Interviewer: The site on the copper resistance protein NlpE from Emticicia mixes exposed hydrophobic side chains with acids, bases and amides, spread over strands and loops. How does a nanobody cover the greasy parts while satisfying the polar groups beside them? Here are the sequences, each numbered sequentially, with no antibody numbering scheme.

Target: MKNTMLILILSFAYFVAYSQKGGVENEPYSTTSSKPFPSGKDVYGIFEGRGACQELAAVLKREVSADCYKTKWSLYLYQNPDTQAPATYVLEGSFYRQAIRKGNWRMTKGTKSDPDDIVFELEADNQQTIYLMKGDDNVLFFLDNDKNILTGNEHFNYTLNRVQKKLVE

Starting nanobody: QVQLQESGGGLVQAGGSLRLSCKASGITFSDSNMTWYRQAPGKERELVALISSGDFTFTVDSVKGRFTISRDNVQNTVYLEMNNLKPEDTAVYYCNAFDLDSEGEYWGQGTQVTVSS

Modelled complex:
Amino acid sequence: MKNTMLILILSFAYFVAYSQKGGVENEPYSTTSSKPFPSGKDVYGIFEGRGACQELAAVLKREVSADCYKTKWSLYLYQNPDTQAPATYVLEGSFYRQAIRKGNWRMTKGTKSDPDDIVFELEADNQQTIYLMKGDDNVLFFLDNDKNILTGNEHFNYTLNRVQKKLVE
Amino acid sequence: QVQLQESGGGLVQAGGSLRLSCKASGITFSDSNMTWYRQAPGKERELVALISSGDFTFTVDSVKGRFTISRDNVQNTVYLEMNNLKPEDTAVYYCNAFDLDSEGEYWGQGTQVTVSS
């Protein structure tokens, strides 16, 4: 359904300076609107997926409750609409409900299995970089910090699956 | 109502072959990522192979060269051809679909594959 709180283009409004009076809504779209997620040439894709909570927490060097079972993530990747170069991203869901994860992403090459695999690197200040292998435009795979594809445990869906078709590229 | 129905499992001797099928209804099959998982008793469920809606395929190293995933968008069916089967391949095999249009994720009930030595 439309509104897993489809959060919001951030790259365009990234020039908003700071929270002056106590950091209220210094970021555009952070909580001010439930508008539909913008689409078009500035969106590379929107991906959703699940992963094993304990394994992903270890990869991200985070502490979680022993009964944390699975994660559920929504990942929004933005691009320069003219060059299609990677720009910013937003990651929300498990681990990031209180503080949405934001940053820049880039493409590099090489997983442990194949030096020609395309890897997305999702950077954020003071946080472990997230690595994803690109399958195609429709699926990304979680990687550990050594760029091995995460294999299953009792959890499912170590993939991020594209939601909503890309419109026009 | 979404349904994923696996078939084609059974008992086979080591070195043998099986072809699993998963017929889907109630989803936009041509716009779905289809995945096979397996789970042996007392073991964790693990990814086996994936085929994207764009026909990209991925197969885990333990079965690479032996298992092949494919899809038929006319019949709304995903297949897993399993060759040179080993006892370690014994598991319940599950079909999974992620429908890119509806954002729904669905699982089948599984089909048993038993490989005897």

Designer: We can examine that by comparing each variant with the best design so far. All the structures and outcomes here are computed, and none is an experimental measurement.

Interviewer: Take Asn33 to Phe, in the binder's CDR1.

Designer: The modelled interface deteriorates sharply. Asn33 hydrogen-bonds to the target's Asn161 and the backbone of its Asn138, whereas the variant has no reliable pose. A phenyl ring cannot make those bonds and needs more room, either of which could be the cause.

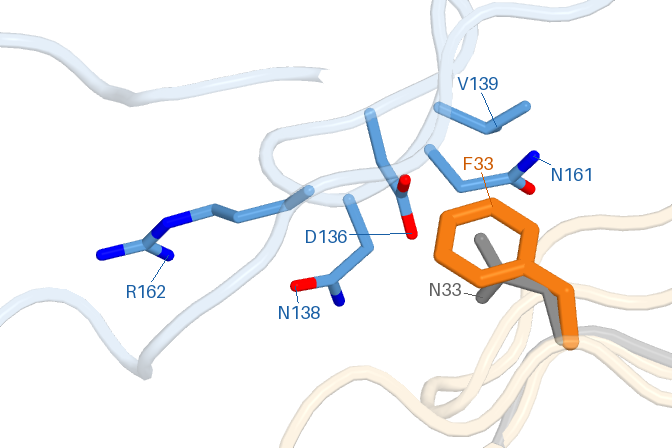
Asn33 to Phe on the earlier pose, near target Asn138 and Asn161, with the old side chain gray, the new one orange and target residues blue. Dashes in these pictures mark polar contacts in a single prediction; a bond that most other predictions lack is treated as absent in the text.

Interviewer: What about Phe98 to Leu, in CDR3?

Designer: Again the modelled interface deteriorates greatly. Phe98 rests against the target's Asn161 and Val163, and with leucine the binder cannot be placed with confidence. Leucine is still hydrophobic, so the ring's size or flat face probably matters.

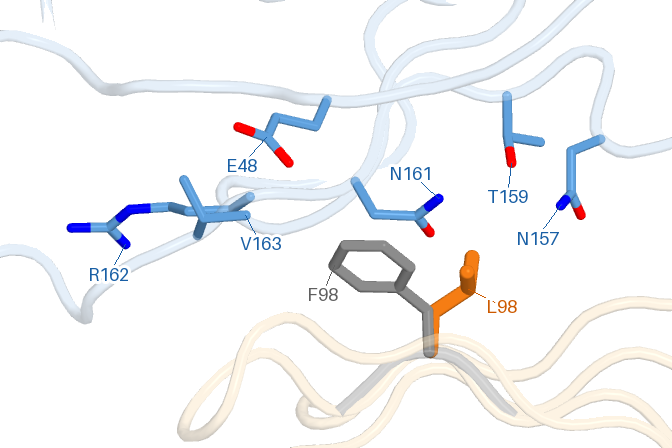
Phe98 to Leu on the earlier pose, beside target Asn161 and Val163.

Interviewer: And Ser52 to Val, in CDR2, together with Phe98 to His?

Designer: That pair brings a large deterioration in the modelled interface, leaving no dependable pose. Valine lacks the hydroxyl that bonds to the target's Asp136, and histidine offers a smaller, more polar ring to its Asn161 and Val163. Either mutation could be responsible.

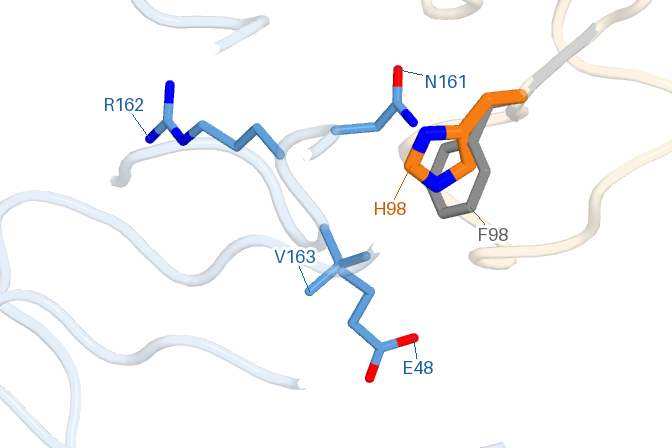
Phe98 to His on the earlier pose, with target Asn161 and Val163.

Interviewer: How does Ser53 to His, also in CDR2, fare?

Designer: The modelled interface deteriorates markedly. Ser53 hydrogen-bonds to the target's Asn138, and the variant's placement is uncertain. Histidine can form hydrogen bonds too, but its ring may be too bulky to stand in for a short hydroxyl.

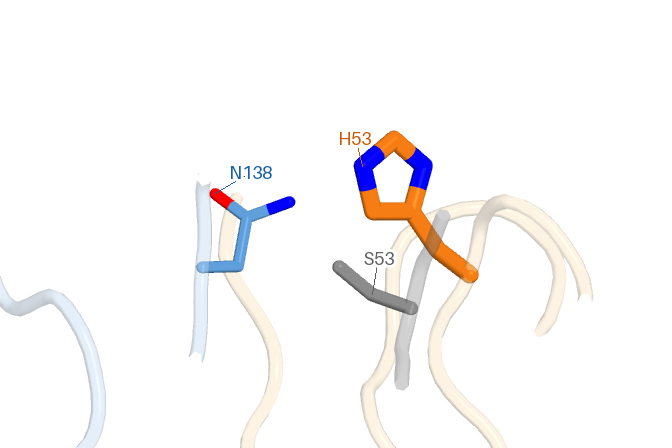
Ser53 to His, next to target Asn138.

Interviewer: Suppose Asn33 to Leu is combined with Phe56 to Asn, in CDR2.

Designer: The modelled interface deteriorates severely, and no credible pose emerges. Leucine, like phenylalanine, cannot supply Asn33's hydrogen bonds. Meanwhile, position 56 loses the ring that covers the target's Gly135, Asp136 and Phe141. I cannot separate the two effects.

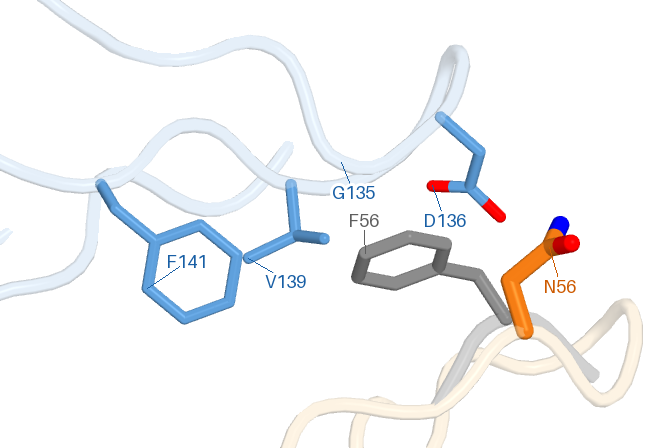
Phe56 to Asn on the earlier pose, by target Gly135, Asp136 and Phe141.

Interviewer: What happens with Phe98 to Tyr plus Glu105 to Leu, both in CDR3?

Designer: There is a steep deterioration of the modelled interface, with no trustworthy pose. Tyrosine adds a hydroxyl to the ring lying on the target's Asn161 and Val163. Leucine cannot reproduce Glu105's salt bridge to target Arg50 or its hydrogen bond to Asn157. That loss looks costly, but the pair doesn't prove it, so the starting design is still the best design so far.

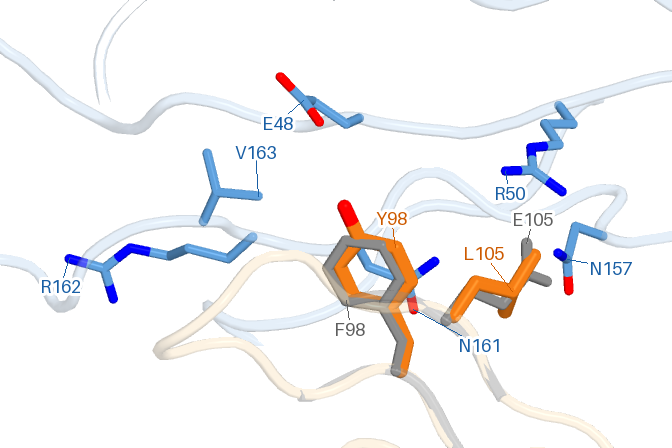
Phe98 to Tyr and Glu105 to Leu on the earlier pose, near target Arg50, Asn157, Asn161 and Val163.

Interviewer: Staying in CDR3, what does Leu100 to Met do?

Designer: The modelled interface improves, and this becomes the best design so far. Like leucine, methionine lies against the target's Asn138 and Arg162 and makes a backbone-to-backbone hydrogen bond with Gln164, though it gives up contact with Asn161. The contacts don't explain the gain. Perhaps a flexible, unbranched chain fits more comfortably.

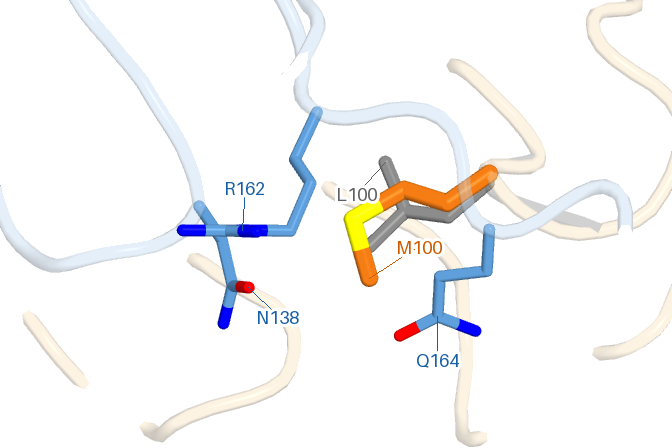
Leu100 to Met, with the old binder laid onto the new pose, among target Asn138, Arg162 and Gln164.

Interviewer: Consider Gly54 to Tyr, in CDR2, with Phe98 to Asn.

Designer: The modelled interface deteriorates a great deal. The binder adopts a different pose: Gly54 only grazes the target's Asp136 and Asn138, but Tyr54 sits on its Val163. Asn98 loses the ring's packing against Asn161 and Val163 and merely brushes target Arg50. Added bulk, the missing ring or both may drive the move.

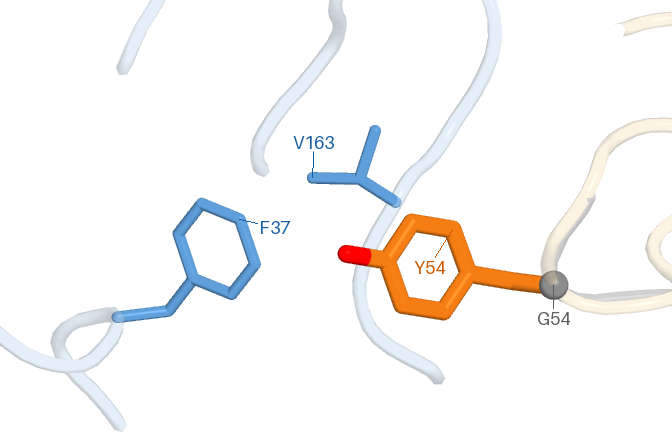
Gly54 to Tyr, with the old binder laid onto the new pose, near target Phe37 and Val163.

Interviewer: And Asp31 to Glu, in CDR1?

Designer: With that mutation the modelled interface deteriorates. Asp31 pairs with the target's Lys165 in the starting design, but in the best design so far it only skims Gln164. The longer glutamate regains the salt bridge, so the contacts don't account for the outcome. An exposed ion pair may be worth little when water competes for both charges.

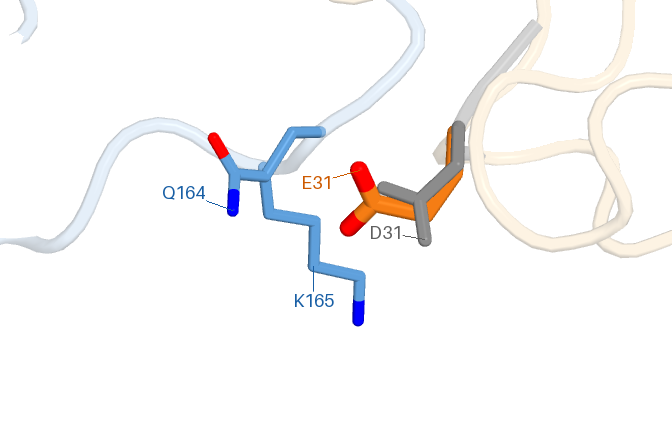
Asp31 to Glu, beside target Gln164 and Lys165.

Interviewer: What comes of Glu103 to Gly, in CDR3?

Designer: It improves the modelled interface and is carried forward with Met100. Glu103 leans on the target's Val163, but also holds a negative charge near its Glu48. Glycine gives up most of that packing and removes the charge. Relief of repulsion is the likely benefit, although extra backbone freedom could contribute.

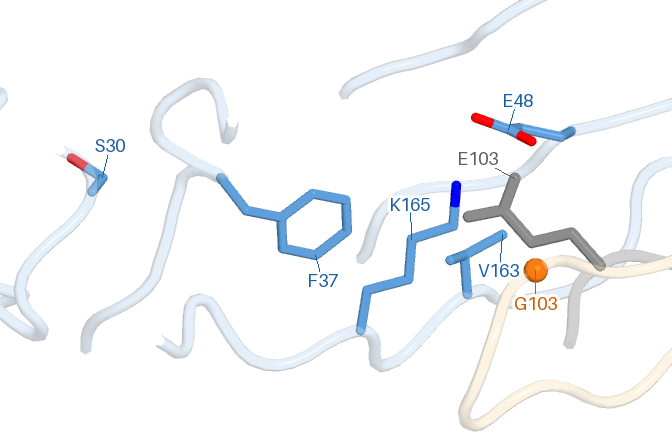
Glu103 to Gly, near target Glu48 and Val163.

Interviewer: How about Met100 to Tyr?

Designer: The modelled interface deteriorates substantially. Tyrosine keeps methionine's packing against the target's Asn138, Arg162 and Gln164 and extends it to Val163 and Lys165, while binder Asp31 regains its salt bridge to Lys165. But the pose shifts, and the backbone hydrogen bond to Gln164 disappears. I infer that the ring disturbs an alignment worth more than the added contact.

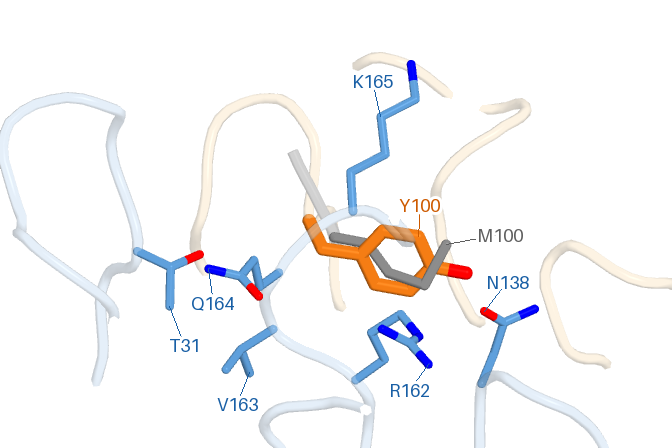
Met100 to Tyr, with the old binder laid onto the new pose, by target Asn138 and Arg162 through Lys165.

Interviewer: What is the effect of Leu50 to Met, in CDR2?

Designer: A deterioration of the modelled interface. Both side chains contact the target's Val139 and Phe141, but with methionine the pose moves and binder Phe56 loses touch with Val139. Leucine's compact, branched shape may support the neighboring packing better. A swap that helps at position 100 need not help elsewhere.

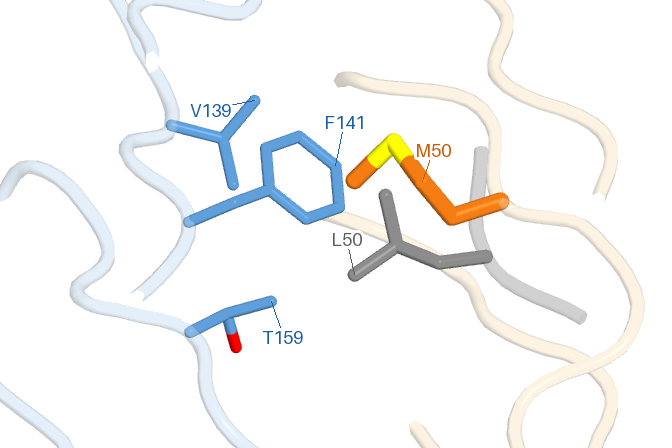
Leu50 to Met, against target Val139 and Phe141.

Interviewer: And Ser52 to Ala, on its own?

Designer: The modelled interface deteriorates heavily. Serine's hydrogen bond to the target's Asp136 is gone, and alanine hardly reaches Asp136 or Val139. Since only the hydroxyl is removed, that bond seems important, which also fits the earlier variant containing Val52.

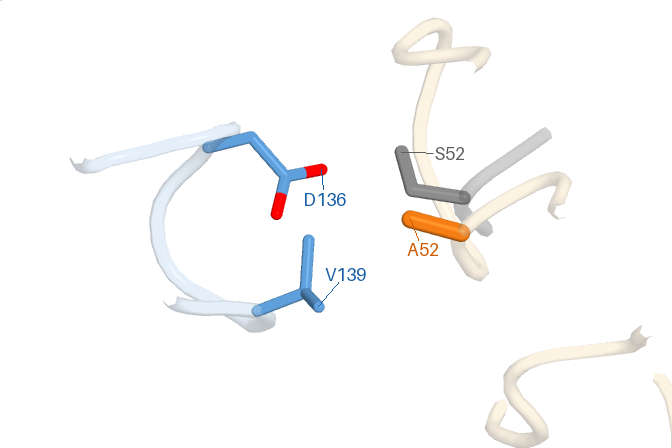
Ser52 to Ala, facing target Asp136 and Val139.

Interviewer: What about Phe56 to Tyr together with Asp101 to Ile, in CDR3?

Designer: Together they improve the modelled interface, and both join the best design so far. The pose shifts, with Tyr56 covering the same target residues as phenylalanine: Gly135, Asp136, Val139 and Phe141. Asp101 makes only glancing contact with the target's Gln164, Lys165 and Lys166, whereas Ile101 forms a backbone-to-backbone hydrogen bond with Lys165 and nestles against Lys166. Lysine's long hydrocarbon stem can suit a nonpolar neighbor. Still, neither mutation appears alone, so the credit belongs to the pair.

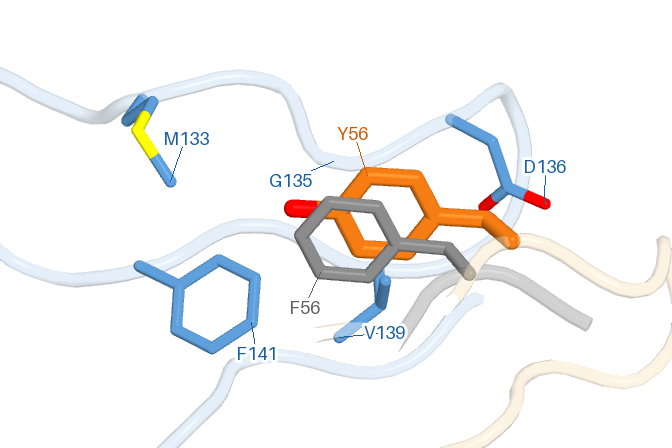
Phe56 to Tyr, over target Gly135, Asp136, Val139 and Phe141.

Interviewer: How does Gly54 to Phe turn out?

Designer: The modelled interface deteriorates drastically. Glycine sits lightly beside the target's Asp136 and Asn138, and with phenylalanine no convincing pose is found. As with the Tyr54 variant, there may be no room for a ring, or the loop may need a backbone shape that glycine adopts most easily.

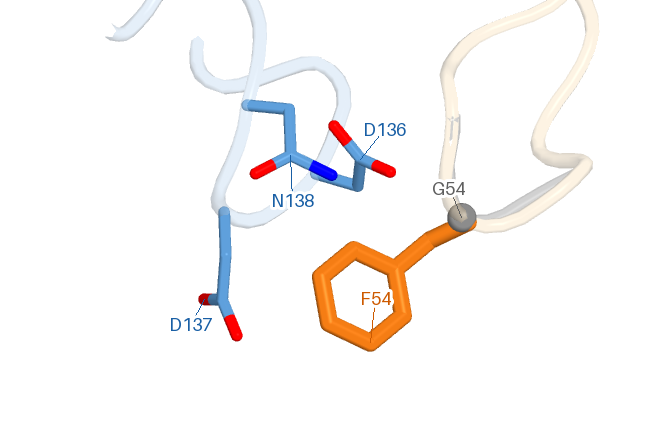
Gly54 to Phe on the earlier pose, near target Asp136, Asp137 and Asn138.

Interviewer: Which design is best overall?

Designer: The one carrying Phe56 to Tyr, Leu100 to Met, Asp101 to Ile and Glu103 to Gly. Its modelled interface is greatly improved over the start and is predicted with confidence.

Final nanobody: QVQLQESGGGLVQAGGSLRLSCKASGITFSDSNMTWYRQAPGKERELVALISSGDYTFTVDSVKGRFTISRDNVQNTVYLEMNNLKPEDTAVYYCNAFDMISGGEYWGQGTQVTVSS

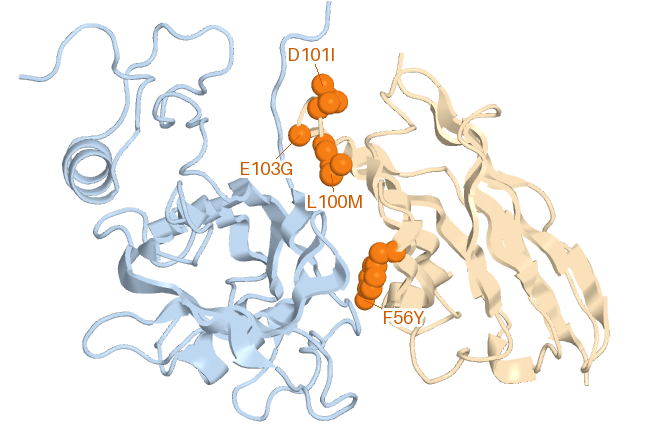
The final complex, with the target pale blue, the binder pale orange and the side chains that differ from the start as orange spheres.

Interviewer: So what does this target want from a binder?

Designer: The predictions favor small polar side chains at the hydrogen-bonding positions: binder Asn33 for target Asn138 and Asn161, and binder Ser52 for target Asp136. They also favor keeping Ser53 and Gly54 small.

For packing, they favor binder Leu50, an aromatic ring at 56 and Phe58 over the target's Val139 and Phe141 patch, with binder Phe98 against target Asn161 and Val163. In CDR3, a flexible methionine at 100 and isoleucine at 101 accompany backbone bonds to target Gln164 and Lys165. Binder Glu105 keeps its salt bridge to target Arg50, and framework residues Arg45, Glu46 and Leu47 rest on the target loop from His155 to Asn157. The roles of Glu105, Phe58 and these framework residues are not tested in isolation.

The predictions argue against an acid at 103 near the target's Glu48, rings at 33, 53, 54 or 100, and trading Phe98 for leucine. Nor do they reward chasing a salt bridge to target Lys165, or extra packing that costs a backbone hydrogen bond.